# Designing a minibinder for a DnaA C-terminal domain protein

The target is the chromosomal replication initiator DnaA C-terminal domain-containing protein from Tianweitania sediminis.

Target sequence: MSQPAPPPAPVEVDAPPATRLPDRPKVTPIRTPAMATRQMIAEVAELYGCTFSEVVSDKRQRNIVDARHAAIRAVRTANPHMSLPEIGRIFNRDHSTIFHSLKQPVRAPRRRS

Starting binder: DDLEEVLERFAAFVRIMARVSGVDYREVRPRAKRILREELRRGRSPDRDEIWEIAQDAVFTAIDMLRYLRERRRQ

A model of the two together, with the target as the first chain:
């Protein structure tokens, strides 16, 4: 039985029925793996009060550096076969910088940036 | 108090990590909490920075355990 297109505003408030789980989906589904990687980096950056562009930049502000370390770790975890040079290209960094970043623990986001 | 806020901000990161690791966040969170409680019960008195590191380690340990269980089912 096919259904018509879902409502245009399915946010956490007005989720359609027909889910297998008792809880509603939190957000709209992710469409592509490439968008998922960029979105993942942006989501991690947001936890630290910064943007994707700032994470891949040369900025050295504390929250941005912390976000960069966290995002590098997230990319590595999500893509265990991706090489350090490949990760470096995403973050505009040499592979040795990525290696150093992965040796540090992820820092908690600060309450007030 | 501050522990709850750290766990809440950590939960957003854990949801991301669980999603990208192919494990269910609903299974990761309680395992991580159990590991964290066990560390605290050992009579340690960690400061706030140590609590964050212990919680992070607990999350990665929980993810590894869940991945191991999935691999065992394949065998």
């Amino acid at each position: 039985m096919s259904q018509p297109a879902p409502p245009p505003a399915p946010v956490e408030v007005d989720a359609p029925p027909a889910t297998r789980l008792p809880d509603r989906p939190k957000v709209t589904p992710i469409r592509t793996p490439a968008m998922a990687t960029r979105q993942m980096i942006a989501e991690v950056a947001e936890l630290y009060g910064c943007t994707f562009s700032e994470v891949v930049s040369d900025k050295r502000q504390r929250n941005i550096v912390d976000a960069r370390h966290a995002a590098i770790r997230a990319v590595r975890t999500a893509n265990p076969h991706m090489s350090l040079p490949e990760i470096g290209r995403i973050f505009n960094r040499d592979h040795s910088t990525i290696f150093h970043s992965l040796k540090q623990p992820v820092r908690a986001p600060r309450r007030r940036s | 108090d501050d522990l709850e806020e750290v766990l809440e901000r950590f939960a957003a990161f854990v949801r991301i990590m669980a999603r990208v690791s192919g494990v269910d966040y609903r299974e990761v969170r309680p395992r991580a909490k159990r590991i964290l409680r066990e560390e605290l019960r050992r009579g340690r008195s960690p400061d706030r920075d140590e609590i964050w590191e212990i919680a992070q380690d607990a999350v990665f340990t929980a993810i590894d355990m869940l991945r191991y269980l999935r691999e065992r089912r394949r065998q």

All structures and binding effects here are model predictions, and experiments could show otherwise.

## Helix 1 and the target's helical face

What happens when the binder takes Glu5Asp, Ser21Ile and Arg67Lys? Glu5 has no stable partner, while Ser21 and Arg67 graze the target's Thr77. Computed binding goes down, and the mutant has no reliable placement. Such light contacts offer little explanation.

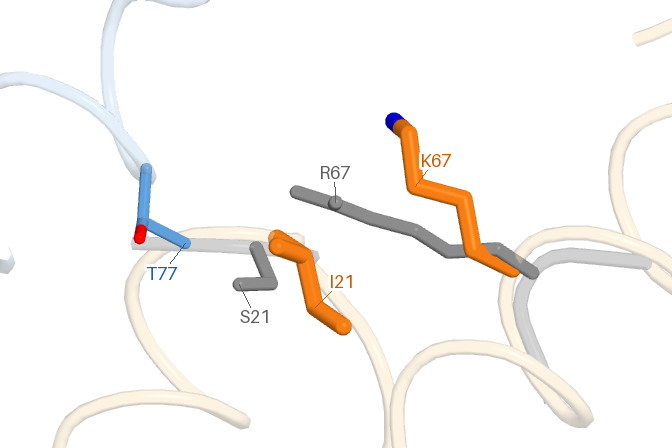
Arg67Lys and Ser21Ile near the target's Thr77, with old side chains gray, new ones orange and target residues blue. Each close-up shows one of several predicted models, with close polar atoms joined by dashes; the text counts only contacts that most of the models share.

How do Ile16Thr, Arg19Pro and Phe60Ile fare? Ile16 rests on the target's Glu43 and Val44, Arg19 forms a salt bridge with that glutamate, and Phe60 lies against the target's Arg73. Predicted binding is reduced, leaving the pose uncertain. Lost packing, a lost charge pair and a helix-disrupting proline could each contribute.

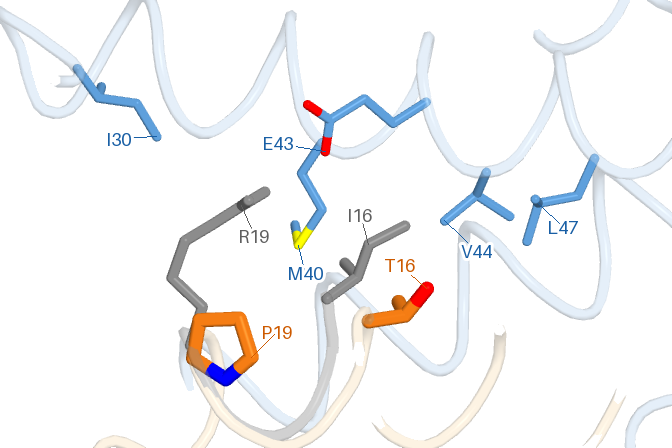
Ile16Thr and Arg19Pro with the target's Met40, Glu43, Val44 and Leu47.

What about Arg9Tyr, Phe13Arg and Arg26Gln? Arg9 brushes the target's Arg111, Phe13 covers its Val44 and Leu47, and Arg26 makes no lasting contact. The set is predicted to be damaging, and no clear pose emerges. Placing a charge against hydrophobic side chains at position 13 is a plausible cause.

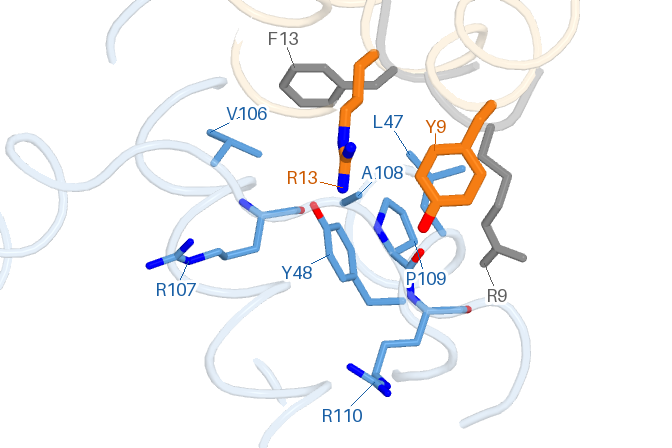
Phe13Arg and Arg9Tyr with the target's Leu47, Tyr48 and Val106 to Arg110.

Where do Ala12Thr, Arg15Gln and Arg19Lys lead? Ala12 touches the target's Leu47, Arg15 has no partner, and Arg19 pairs with the target's Glu43. The mutant is expected to reduce affinity and cannot be placed with confidence. Lysine keeps the charge but has less reach, and branched threonine may fit poorly.

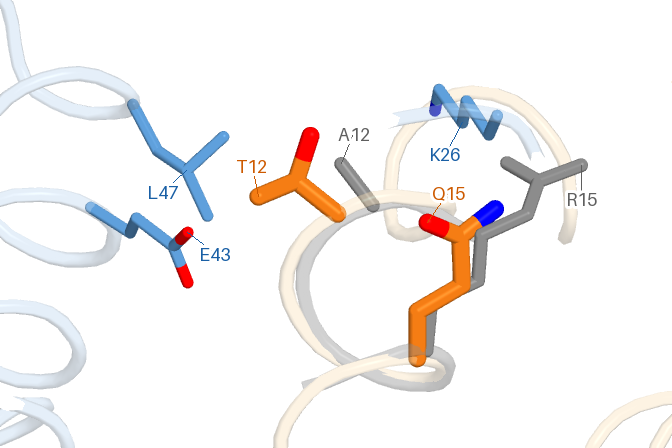
Ala12Thr and Arg15Gln with the target's Lys26, Glu43 and Leu47.

What is the effect of Asp2Glu, Ala12Leu and Phe60Leu? Asp2 is free of the target, whereas Ala12 meets its Leu47 and Phe60 its Arg73. Computed binding drops, with no dependable pose. Leucine may be too long at position 12, or a poor substitute for the flat ring at 60.

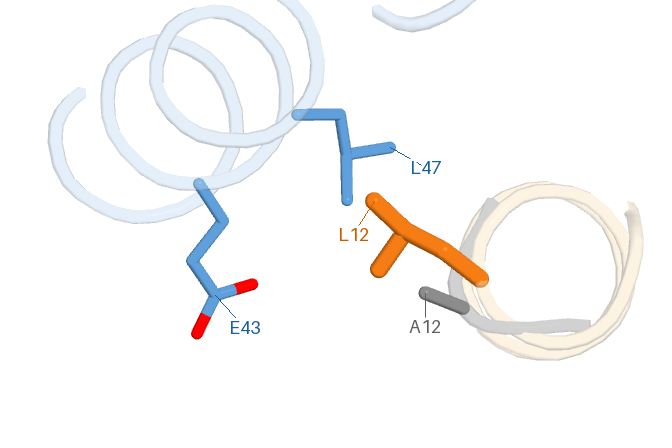
Ala12Leu beside the target's Glu43 and Leu47.

And if Ala12Leu comes with Glu5Asn and Arg9Ser? Ala12 sits on the target's Leu47, Arg9 skims its Arg111, and Glu5 has no steady partner. Predicted binding is again reduced and the placement unresolved. The shared leucine suggests crowding at position 12, though it is never tested alone.

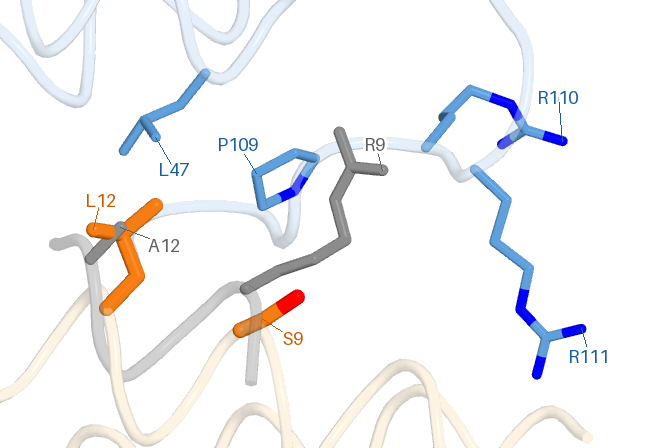
Arg9Ser and Ala12Leu with the target's Leu47, Pro109, Arg110 and Arg111.

What does Phe13Leu do by itself? The binder's phenylalanine lies on the target's Val44 and Leu47. Computed binding goes up, making this the best design so far. Leucine keeps those partners and adds the target's Ala70. As the pose shifts, binder Phe10 gains the target's Arg107 and Ala108, Phe60 gains its Val106, and Trp52 leaves its Ala108. A smaller hydrophobic side chain probably lets the helix seat better.

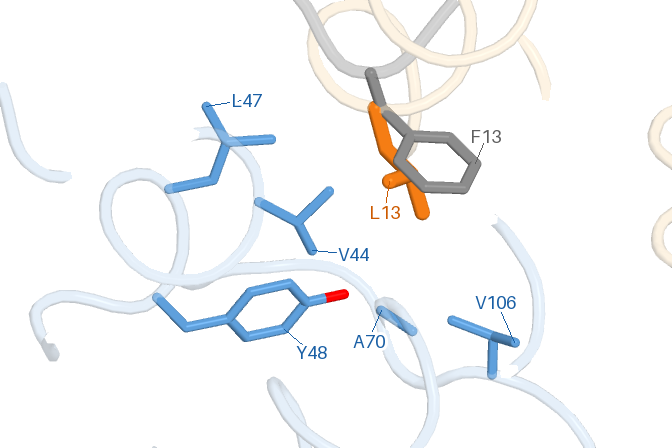
Phe13Leu among the target's Val44, Leu47, Tyr48, Ala70 and Val106.

## Around the target's Thr77

How does this design respond to Val20Glu, Ser21Glu and Arg67Thr? Val20 packs against the target's Met40, and Ser21 grazes its Thr77 and Ala78. Arg67 now hydrogen-bonds to the target's Thr77 backbone and leans on its Ala78 and Pro80. Predicted binding is sharply reduced, with no credible pose. The adjacent glutamates likely bring charge onto a largely nonpolar patch.

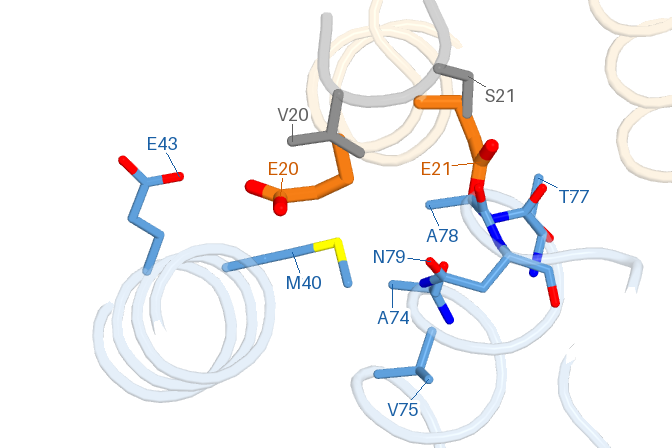
Val20Glu and Ser21Glu with the target's Met40, Glu43, Ala74, Thr77 and Ala78.

What follows from Ala11Ser, Asp47Thr and Arg67Ala? Ala11 and Asp47 lack stable partners, while Arg67 holds the target's Thr77 backbone, Ala78 and Pro80. The combination is predicted to be advantageous and is carried forward. Ala67 packs against the target's Thr77, and binder Asp64 gains a hydrogen bond to that threonine. Binder Glu53 and Gln56 lose their packing on the target's Pro105, and Gln56 also on its Val106. Alanine may allow a closer approach, although its effect is not isolated.

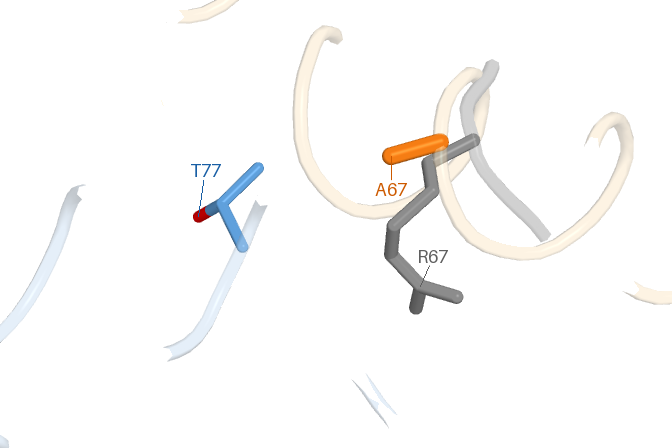
Arg67Ala next to the target's Thr77.

## Helix 3 and the target's loops

What do Phe10Trp, Tyr68Lys and Glu71Pro bring? Phe10 lies along the target's Val106, Arg107 and Ala108, Tyr68 has no firm contact, and Glu71 touches the target's His81. Computed binding falls steeply. Trp10 keeps the same partners and Lys68 reaches the target's Pro80, but Pro71 loses contact. The pose shifts, separating binder Leu13 from the target's Ala70, and binder Asp64 and Ala67 from its Thr77. Proline may distort helix 3, or the larger ring may displace helix 1.

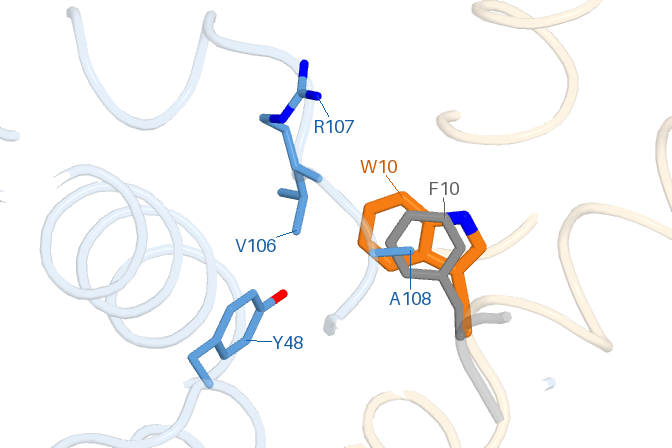
Phe10Trp with the target's Tyr48, Val106, Arg107 and Ala108.

Does Glu53Asp alone matter? Glu53 no longer has a steady hold on the target. The mutation is expected to reduce affinity greatly. Asp53 has no partner either, and binder Ile16 loses the target's Val44. Aspartate is less suited to helices, but the contacts do not explain so large an effect.

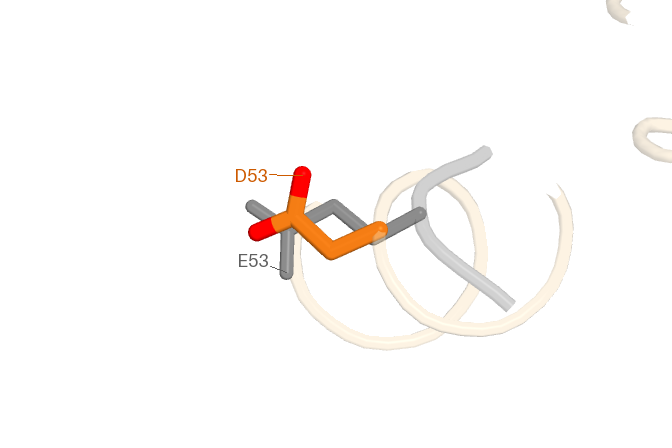
Glu53Asp, with no target residue near enough to draw.

What comes of Ser21Asn, Phe60His and Met65Phe? Ser21 lightly touches the target's Thr77 and Ala78, Phe60 packs against its Arg73 and Val106, and Met65 has no partner. Predicted binding is much reduced, and the binder adopts a different pose. Asn21 only brushes the target's Thr77, while His60 and Phe65 make no stable contact. The smaller, polar histidine probably cannot replace phenylalanine's packing.

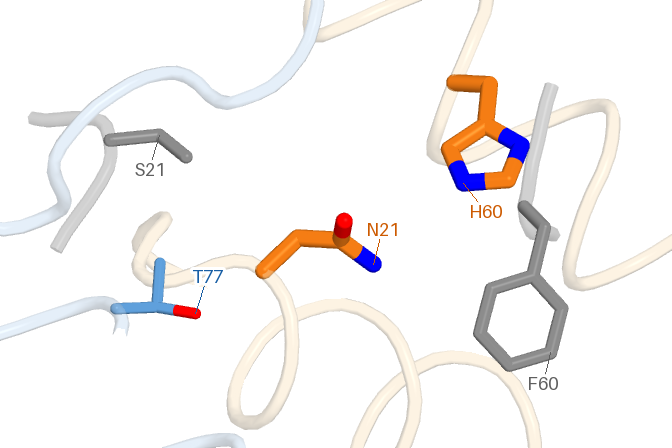
Phe60His and Ser21Asn, with the target's Thr77.

How do Ala12Pro, Gln56His and Arg70Ala turn out? Ala12 touches the target's Leu47, Gln56 hydrogen-bonds to its Val106 backbone, and Arg70 is unengaged. Computed binding rises, giving a new best design so far. In a shifted pose, Pro12 still meets the target's Leu47 and Ala70 stays unengaged. His56 keeps the hydrogen bond and also packs against the target's Pro105 and Val106. That dual role may explain the gain, with compact proline accommodated despite its usual cost to helices.

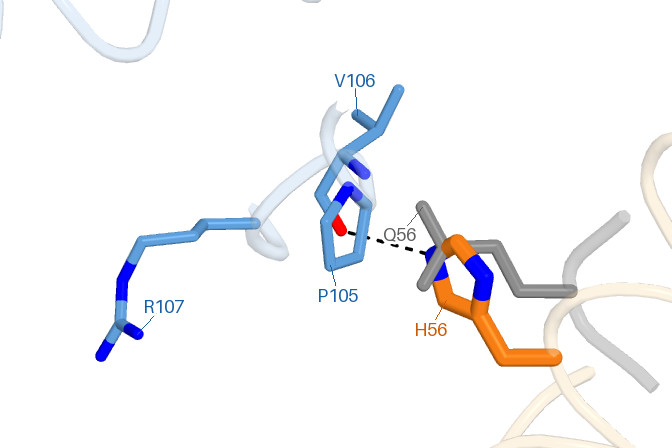
Gln56His beside the target's Pro105, Val106 and Arg107.

What if Pro12Gln, Ile54Val and Phe60Leu come next? Pro12 rests on the target's Leu47, Phe60 on its Arg73 and Val106, and Ile54 has no target partner. The mutant is predicted to be severely damaging and has no trustworthy pose. As before, a longer side chain at 12 or losing the ring at 60 could be responsible.

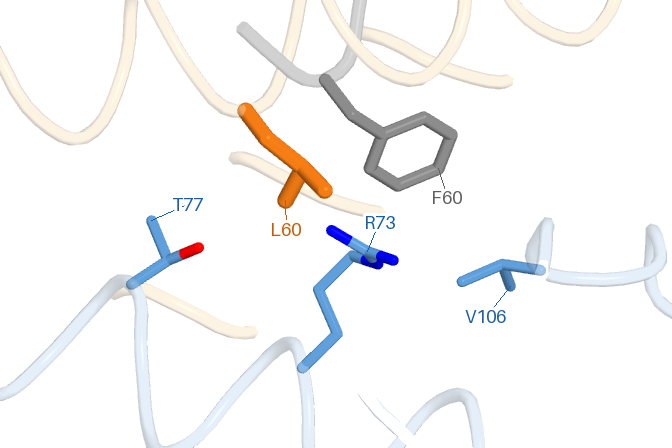
Phe60Leu with the target's Arg73, Thr77 and Val106.

## The margins of the interface

What do Arg41Leu, Gly43Arg and Trp52Arg do? None of these binder positions has a stable contact now, although Trp52 initially met the target's Val106 backbone and Ala108. Predicted binding is improved, and the mutations are kept. The new side chains also stay clear of the target, so the contacts give no reason for the gain.

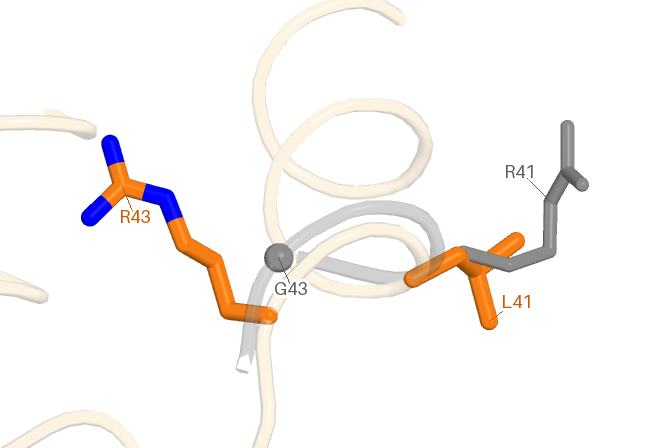
Arg41Leu and Gly43Arg, with no target residue within drawing range.

How about Glu27Asp, Ala32Leu and Pro46Ala? These binder residues, in helix 2 and the following loop, have no steady target partners. Computed binding goes down markedly. Their replacements make no contacts either, yet binder Met17 loses the target's Arg73. A disturbance of the binder's own fold is possible.

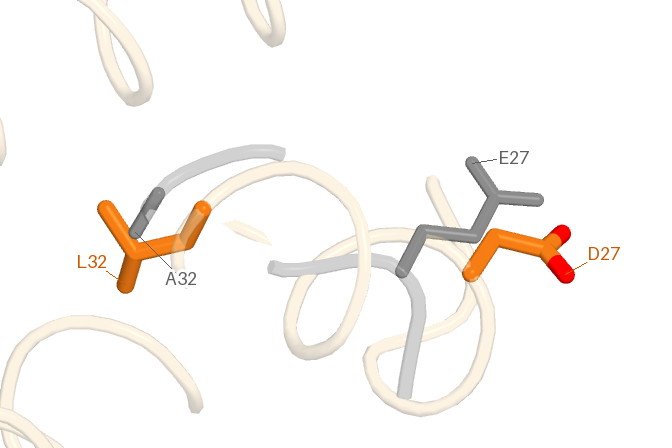
Glu27Asp and Ala32Leu, with no target residue close enough to show.

What results from Phe10Arg, Ser21Gln and Phe60Trp? Phe10 covers the target's Val106 to Ala108, Ser21 skims its Thr77 and Ala78, and Phe60 meets its Arg73 and Val106. The set is expected to reduce affinity substantially, and the pose becomes uncertain. Arg10 may be repelled by the target's Arg107, and tryptophan may be too bulky at 60.

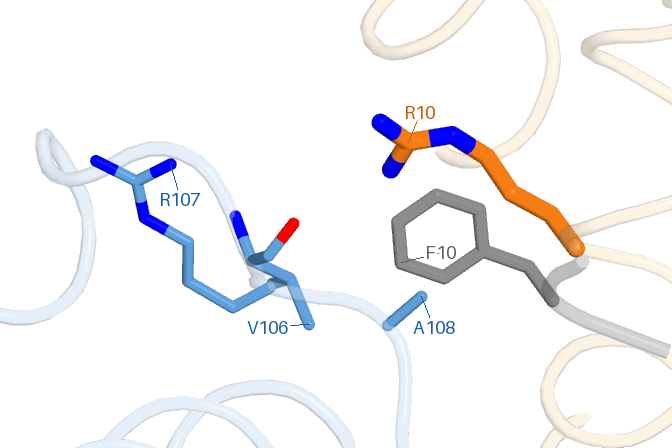
Phe10Arg with the target's Val106, Arg107 and Ala108.

What does Arg9Leu change on its own? Arg9 just reaches the target's Ala108 and Pro109. Predicted binding is greatly reduced. Leu9 brushes the same residues, so the contacts leave this unexplained, though arginine's charge may matter within the binder.

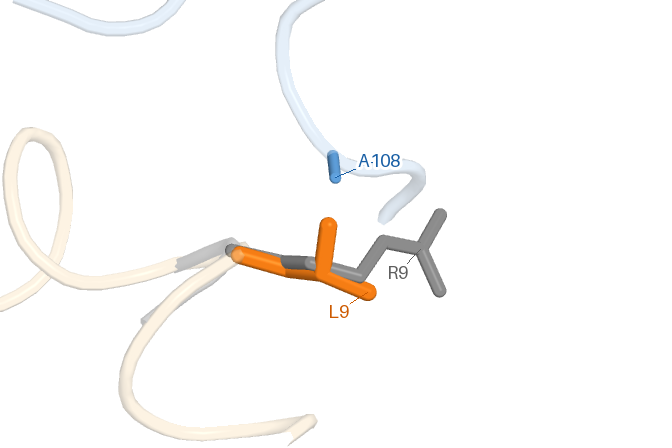
Arg9Leu near the target's Ala108.

How do Leu41Arg, Glu53Asp and Ile63Val fare together? Leu41 and Glu53 have no stable partners, and Ile63 grazes the target's Thr77. Computed binding is essentially unchanged, and the mutant is not adopted. Val63 makes the same light contact, while Arg41 and Asp53 make none. The earlier cost of Glu53Asp therefore seems to depend on context.

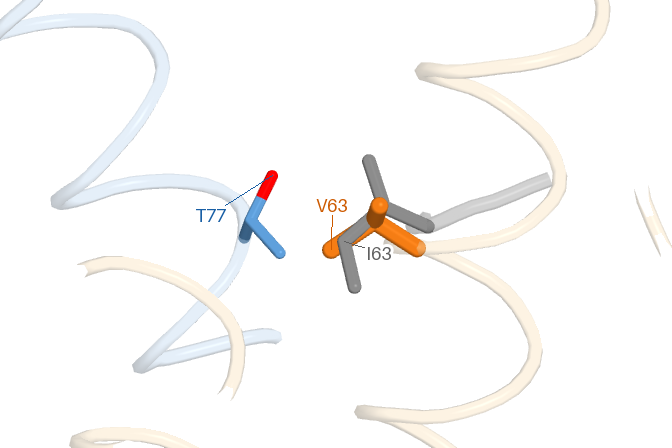
Ile63Val beside the target's Thr77.

## The whole interface

The overall best design carries Ala11Ser, Ala12Pro, Phe13Leu, Arg41Leu, Gly43Arg, Asp47Thr, Trp52Arg, Gln56His, Arg67Ala and Arg70Ala. Its predicted binding is far better than that of the starting binder, and its interface is modelled with confidence.

Final binder: DDLEEVLERFSPLVRIMARVSGVDYREVRPRAKRILREELLRRRSPTRDEIREIAHDAVFTAIDMLAYLAERRRQ

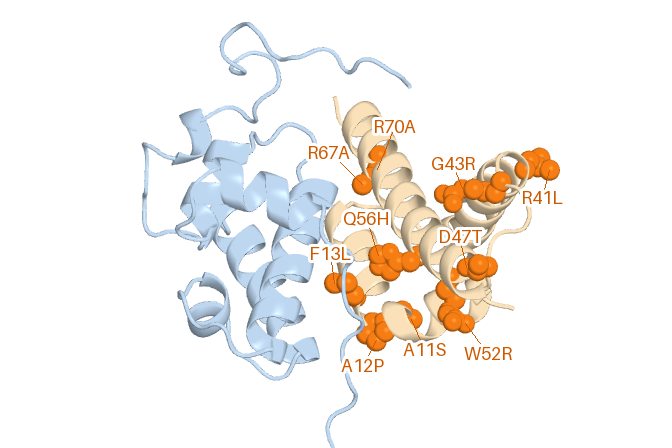
The final complex, with the target pale blue, the binder pale orange and side chains that differ from the start as orange spheres.

The predictions favor a hydrophobic face on the binder's helix 1. Leu13, the only gain traced to a single mutation, fits against the target's Val44 and Ala70. Binder Ile16 covers the target's Glu43, Val44 and Leu47, Met17 meets its Arg73, Ala74 and Thr77, and Val20 meets its Met40. Position 12 appears to need a compact residue, alanine or proline, against the target's Leu47, and Arg19 supplies a positive partner for its Glu43.

Along the target's Pro105 to Ala108 loop, the predictions favor phenylalanine at binder positions 10 and 60, the latter also meeting the target's Arg73. Histidine at 56 offers both packing and a hydrogen bond to the target's backbone. Further along helix 3, Asp64 and a small Ala67 engage the target's Thr77, while Tyr68 and Glu71 rest on its Pro80.

The predictions disfavor charge at binder positions 10, 13 and 20, longer side chains at 12 and 21, proline at 19 or 71, and replacing Phe60, though these lessons come from combined mutations. They also favor keeping Arg9, a reminder that a residue with little target contact is not necessarily free to change.